# Tuning a minibinder against a Roseburia 3H domain protein

The target is a 3H domain-containing protein from Roseburia inulinivorans.

Target sequence: MIVQDIALLRATNKNILSTNKGYFLYNPGKGPQKPKRSFCVQHTTEQMQDELYTIVDYGGKVLDAVVEHDIYGQITVDLMLCNRMDVDEFMERIRKSKSQPLNVLTGGKHWHTVEADTEPMLQVIGEKLREKGYLQE

Starting binder: SSEREQIREVLEFLLKIIEEIEEKVPSEAARQFKEYLKEALEDPDIDPADLIWAIINLAGALEELEKEAEESG

Folding the sequences together gives this model.
């Protein structure tokens, strides 16, 4: 059964994933903290660039990407996208590593921690993501 | 140096997961994603973008598997 095989594999690698998640997430900066909010999003992988552009265009900094499921737990990967150039480099890196053509998988539900200078900026970002249909509520 | 090895270990874990999913829910997209993981694992300059792409697509593939299981029940 695939679920049992995945659960066993996750248990075998749990310390590696937890260490990777713990080290990247549990060492937050010690300086002044700007407002942050976690947005749950889902979209096609073709829409990923526009989703990330939306966040950075309204002053958000994308700090990570997070997925969670009972089978594999929570996986958090640090990111740092502040502007369209950062998003472009991120998207180009993904495309570089693939054989073409790739039909896009429907992207799964995932979260981004977004930092902005003010809470109203985070509110606007959420509204824009909702308008585009990316926000999961 | 050690960060790249940690990324590779996670990608290897995800590869095993997608191989199991593909056996239950075959699709061209899952096959292409599996090939992406294999190529990423051979890339000496692997970085966090590869992992983020991988985890988002894994979540999507698992959602598809769960839909197939509900439909066949």

All structures and binding effects here are computed rather than measured, so they may be mistaken.

## 1. What does A29→F + E66→P do?

Result: Predicted binding is much weaker. Originally, binder A29 rests against target L105 and binder E66 hydrogen-bonds to target H69. The mutant has no reliable placement. Proline may disrupt helix 3, or phenylalanine may crowd helix 2, but the effects cannot be separated. The starting design remains the incumbent, the best so far.

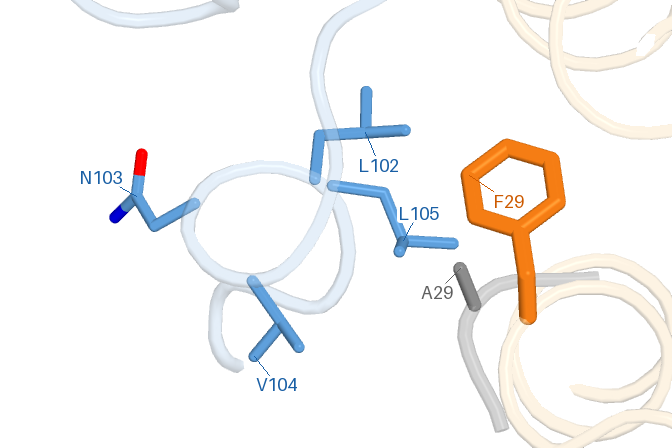
A29→F near target L102, N103, V104 and L105, with the old side chain gray, the new one orange and target residues blue. Throughout, dashed lines are the polar contacts of just the one model drawn; the text counts only contacts that most of the models share.

## 2. How does D47→Q + I56→Y fare?

Result: The modelled interface deteriorates. In the loop before helix 3, neutral glutamine gives up D47's salt bridge to target R93. On the helix, Y56 keeps target H110, reaches M48 and hydrogen-bonds to H112, but loses I56's contact with G107 and backbone bond to G108. The gains apparently fail to cover the losses, and neither mutation is kept.

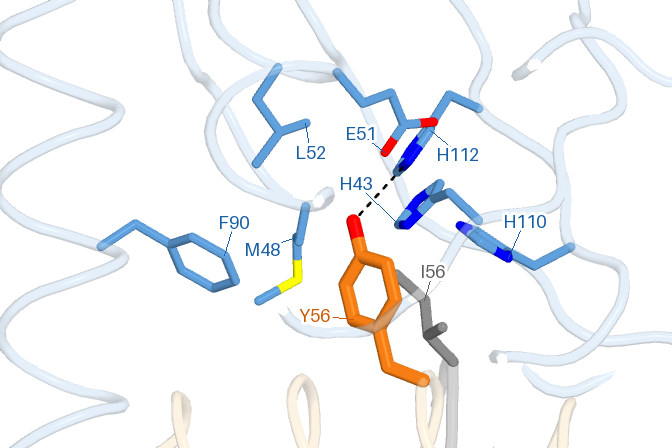
I56→Y among target residues including M48, H110 and H112.

## 3. What happens with L14→K + K24→R?

Result: This helix 1 pair falls far behind in the prediction. In the incumbent, L14 grazes target I75 and K24 lies against target I2. The mutant's position is too uncertain to read contacts from. Lysine may put a charge where the binder needs a hydrophobic residue, though the arginine could also contribute.

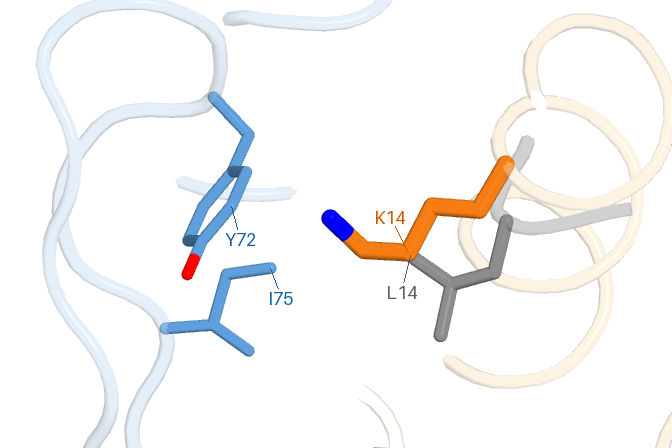
L14→K near target Y72 and I75, with the mutant overlaid on the earlier pose.

## 4. Where does A40→V + I55→F land?

Result: Behind the incumbent in the prediction, with no dependable pose. A40, on helix 2, has no lasting target contact, while I55, on helix 3, nestles against target V67 and I75. An aromatic ring may be too large for that hydrophobic patch, although valine might also disturb helix 2.

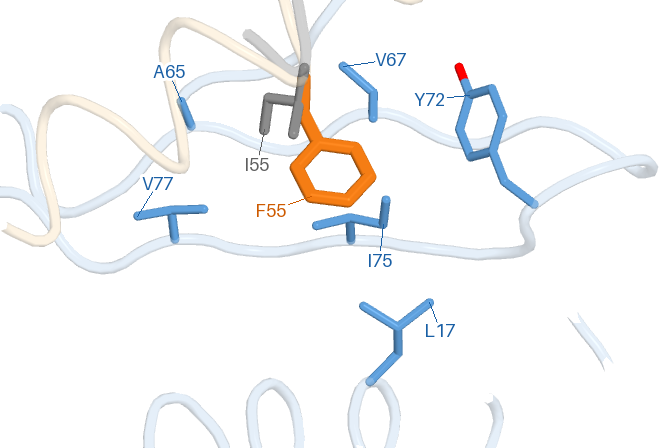
I55→F near target V67, I75 and V77, with the mutant superimposed on the earlier pose.

## 5. What comes of I52→Y + W53→M?

Result: The modelled interface improves. At binder position 52, tyrosine retains target A65, L79 and F90, lets go of V77, and adds M48, H110 and H112, with a hydrogen bond to H110. Its ring and hydroxyl seem suited to a site mixing hydrophobic residues with histidines.

Next door, methionine keeps tryptophan's contacts with target M48 and I94 but drops T45 and L102. The slimmer side chain may make room for tyrosine, though neither mutation is tested alone. Both enter the new incumbent.

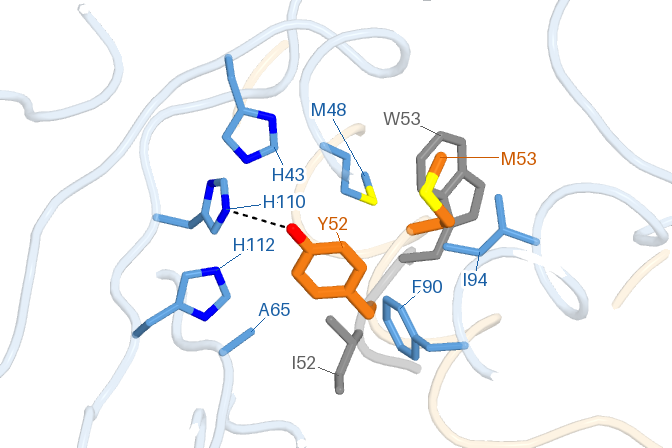
I52→Y + W53→M among target residues including M48, F90, I94, H110 and H112.

## 6. Does A40→G matter?

Result: Predicted binding is essentially unchanged. Binder A40 now just brushes target S99, and glycine makes no lasting contact. Nearby, binder Q32 gains target V104 while binder Y36 loses target P101. The methyl group appears to contribute little, and the incumbent keeps alanine.

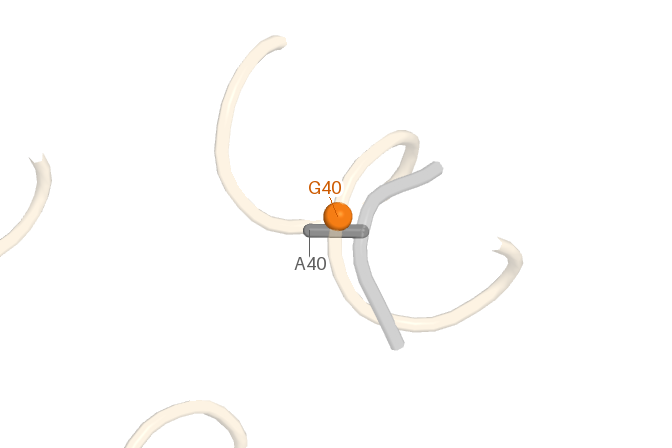
A40→G, with the old binder overlaid on the new pose and no target residue close enough to draw.

## 7. What is the effect of P48→K?

Result: This mutant comes out ahead in the prediction. At the start of helix 3, proline only skims target V77 and D78. Lysine reaches target L79, which binder Y52 releases, and binder Q32 picks up target V104. Lysine's long hydrocarbon stem plausibly fits this edge better; no salt bridge appears to explain the gain. K48 is carried forward.

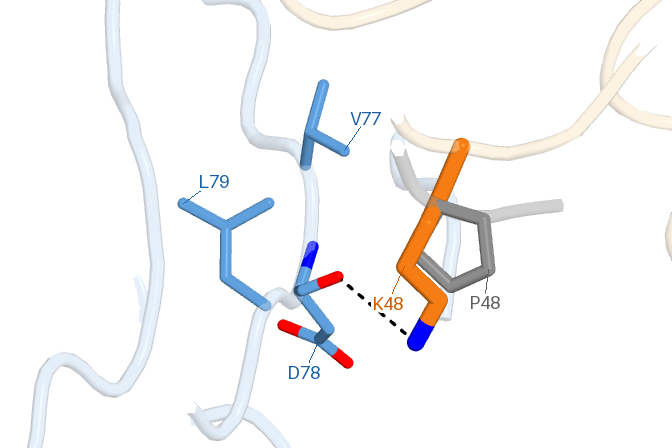
P48→K beside target V77, D78 and L79.

## 8. How about A49→S + N57→T?

Result: Predicted binding is stronger. On helix 3, S49 keeps alanine's contact with target F90 but leaves R93. T57 holds target L105, as asparagine did, and adds P101, whose ring may suit threonine's methyl group.

The binder also shifts. Its D43 loses a salt bridge to target R93 and meets K98, while its D45 forms a salt bridge to K98. Binder Y36 gains target Q100, and binder F33 eases away from target L105. The benefit could come from either mutation or the new seating. Both join the incumbent.

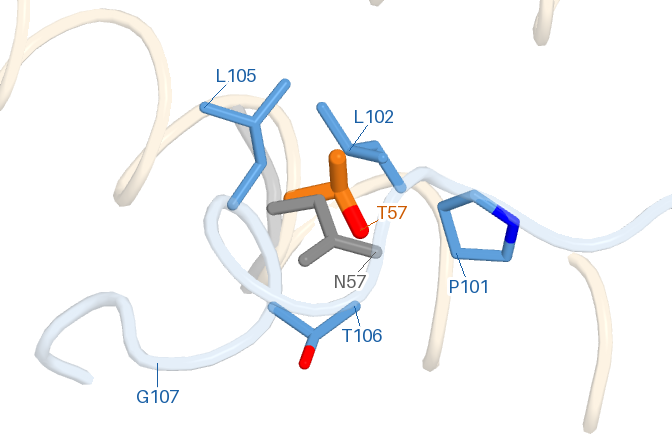
N57→T near target P101, L102, L105, T106 and G107.

## 9. What follows from E63→Y?

Result: The modelled interface deteriorates sharply. Late in helix 3, E63 lies against target G108 and hydrogen-bonds to Q42 and the backbone of K109. Tyrosine keeps no steady hold on the target, and the distant salt bridge from binder D45 to target K98 also goes. As this is a lone mutation, it suggests that the carboxylate is an anchor a phenol cannot replace.

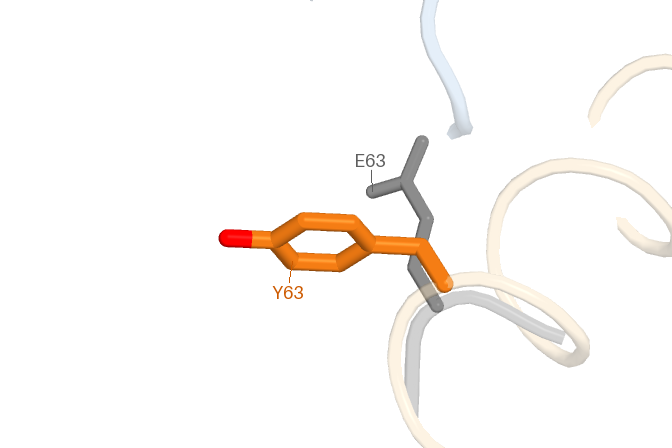
E63→Y, with the old binder superimposed on the new pose and no target residue near enough to show.

## 10. How does F33→L + I55→L compare?

Result: It comes out behind in the prediction. Binder position 33 swaps a glancing touch on target L105 for one on L102. L55 keeps target V67 and I75 but loses V77. The pose moves, with helix 1 gaining contacts and binder Y36 leaving target Q100 and P101. Isoleucine's branching may fit better than leucine's, but the mutation at 33 clouds that reading.

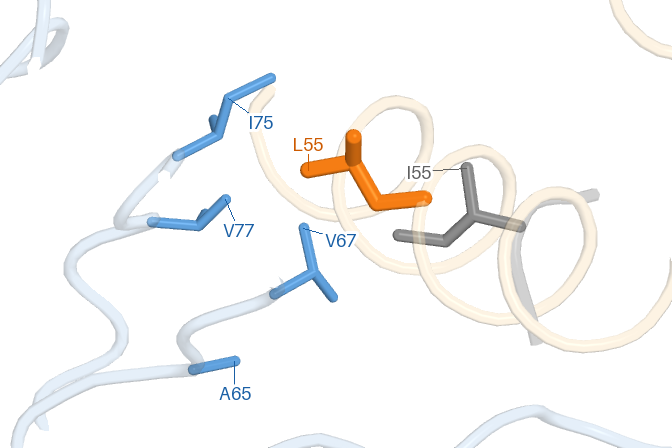
I55→L beside target A65, V67, I75 and V77.

## 11. What does L14→I + L51→R bring?

Result: Much weaker predicted binding, and no trustworthy placement. Binder L14 has only marginal contact with target I75, whereas L51, on helix 3, sits against target V77. A long, charged arginine is probably a poor partner for that valine, though reshaping residue 14 may matter too.

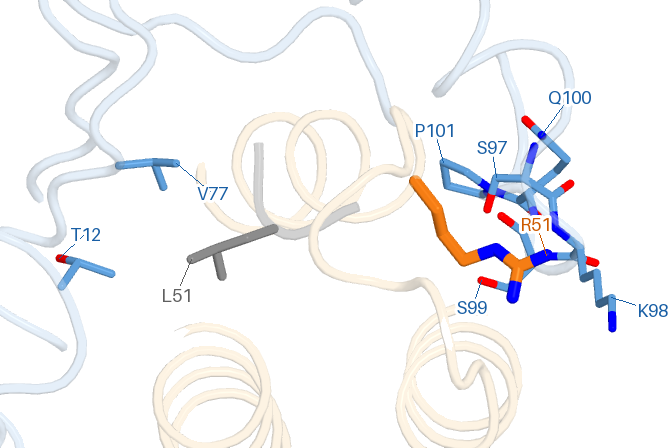
L51→R near target T12, V77 and S97 through P101, with the mutant overlaid on the earlier pose.

## 12. What changes with I21→Y?

Result: The modelled interface gets worse. Both side chains reach target I71 from helix 1, so the local contact does not explain it. The binder shifts, however: its D43 and D45 lose target K98, and its Q32 loses target L102. Binder D45 gains a backbone hydrogen bond to target R93 and binder V10 meets target I75, evidently without compensating.

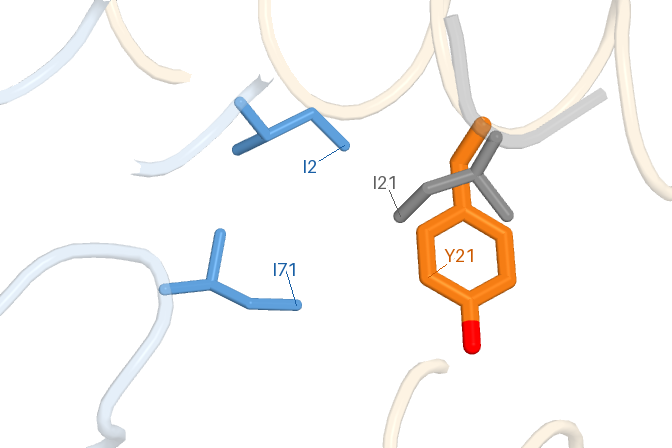
I21→Y beside target I2 and I71.

## 13. How does K16→N + M53→Y turn out?

Result: The mutant trails far behind in the prediction. Binder position 16, on helix 1, has no stable target contact either way. M53 now lies against target I94, P101 and T106; tyrosine keeps P101 and gains T45 but abandons I94 and T106. The binder's loop also loses target K98. A rigid ring may fit poorly here, although an indirect effect of N16 remains possible.

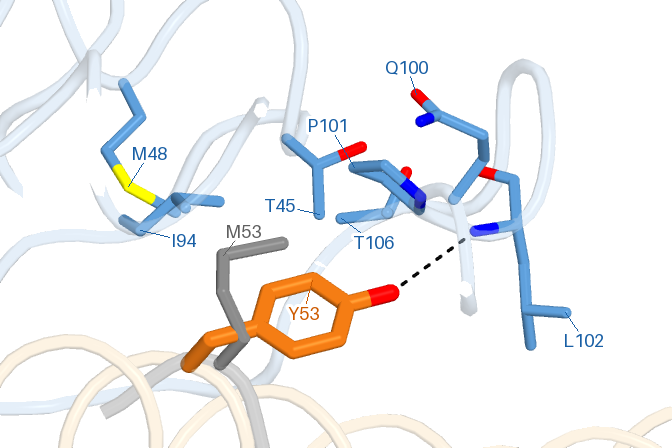
M53→Y among target residues including T45, I94, P101 and T106.

## 14. What about I21→M + I56→Y?

Result: Predicted binding drops steeply. M21 preserves the contact with target I71. Where I56 touches target H110, tyrosine also reaches H43, M48 and G107, and hydrogen-bonds to the backbone of H43, T44, T45 and G108. Yet binder M53 loses target P101, binder Q32 loses target L102, and the salt bridge to target K98 breaks.

Both mutants containing Y56 fall behind despite new local contacts. Its bulk may unsettle the wider interface, though it is never tested alone.

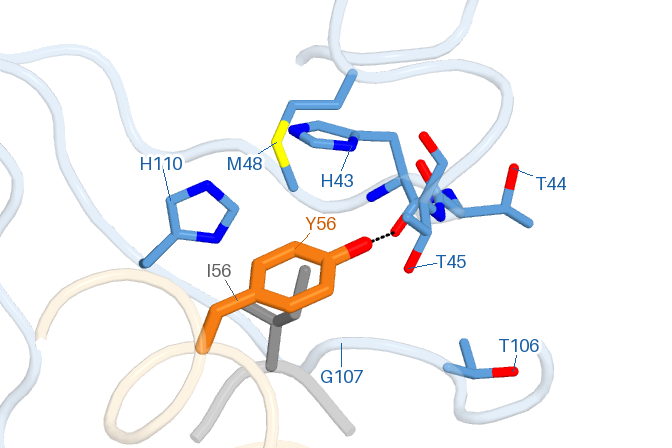
I56→Y among target residues including H43, T44, T45, M48 and H110.

## 15. Where does M53→I + L62→Q leave the design?

Result: Predicted binding is weaker. I53 holds target I94 but trades P101 and T106 for M48 and L102. Further along helix 3, Q62 retains target H69 and loses Y72, whose ring probably prefers leucine to a polar amide. Binder D43 also leaves target K98. Either mutation could be responsible.

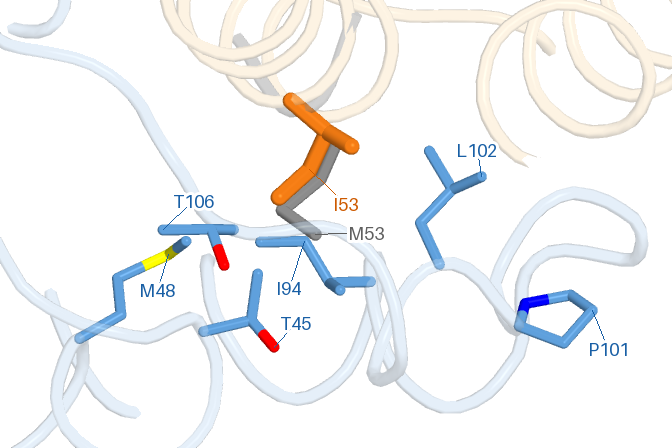
M53→I among target residues including M48, I94, P101, L102 and T106.

## 16. What does D43→E + L51→W produce?

Result: A large deterioration in the modelled interface. Despite keeping the charge, E43 loses aspartate's contact with target K98. W51 keeps target V77 and adds T76, but the pose shifts, breaking binder D45's salt bridge to target K98 and binder D50's hydrogen bond to target S97. Tryptophan's bulk may displace the helix, or the longer acid may disturb the loop.

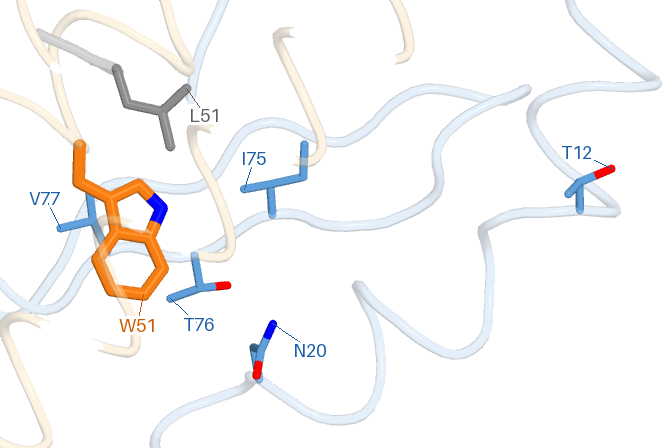
L51→W near target residues including I75, T76 and V77.

## 17. How does I55→W play out?

Result: It lands far behind in the prediction. Binder I55 fits against target V67, I75 and V77, and with tryptophan there the complex has no credible arrangement. This single mutation suggests a patch with little spare room. Together with the phenylalanine and leucine mutants, it points to a preference for isoleucine's size and shape.

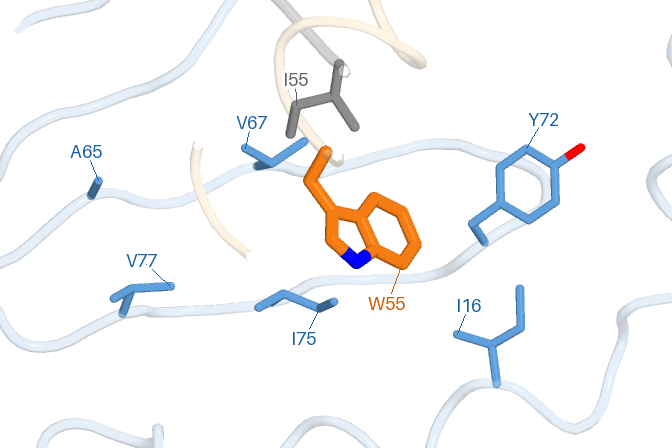
I55→W among target residues including V67, I75 and V77.

## What this target wants

The best design is mutant 8, carrying P48→K + A49→S + I52→Y + W53→M + N57→T. Its predicted binding is much stronger than the starting design's, and its interface is modelled with confidence.

Final binder: SSEREQIREVLEFLLKIIEEIEEKVPSEAARQFKEYLKEALEDPDIDKSDLYMAIITLAGALEELEKEAEESG

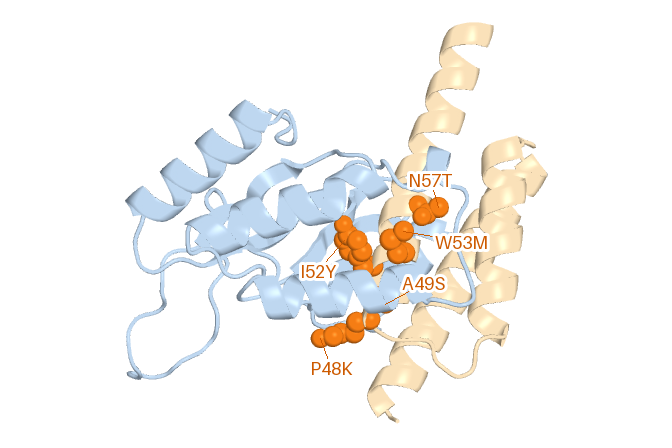
The whole final complex, with the target pale blue, the binder pale orange and side chains that differ from the start as orange spheres.

The predictions favor an interface carried by binder helix 3. Its L51 and I55 supply medium-sized aliphatic side chains to the target patch of V67, I75 and V77. Its Y52 offers a ring to target M48, A65, F90 and I94 and a hydrogen bond to H110. Flexible M53 and compact I56 and T57 line the target surface around P101, L105, T106 and H110, while binder L58 and L62 cover target Y72.

Polar groups secure both ends in the model. At one, binder D45 and D47 pair with target K98 and R93, binder D50 bonds to target S97, and binder K48 now bonds to the backbone of target D78. Small S49 sits alongside, against target F90. At the other end, binder E63 bonds to target Q42 and the K109 backbone, and binder E66 to target H69.

The predictions disfavor large aromatics at binder positions 21, 55 and 63, each tested alone. Paired mutations also caution against rings at 51, 53 and 56, positive charge at 14 or 51, and proline at 66. Extra local contacts are no guarantee of stronger predicted binding: the favored side chains fill their sites while leaving the rest of the binder well seated.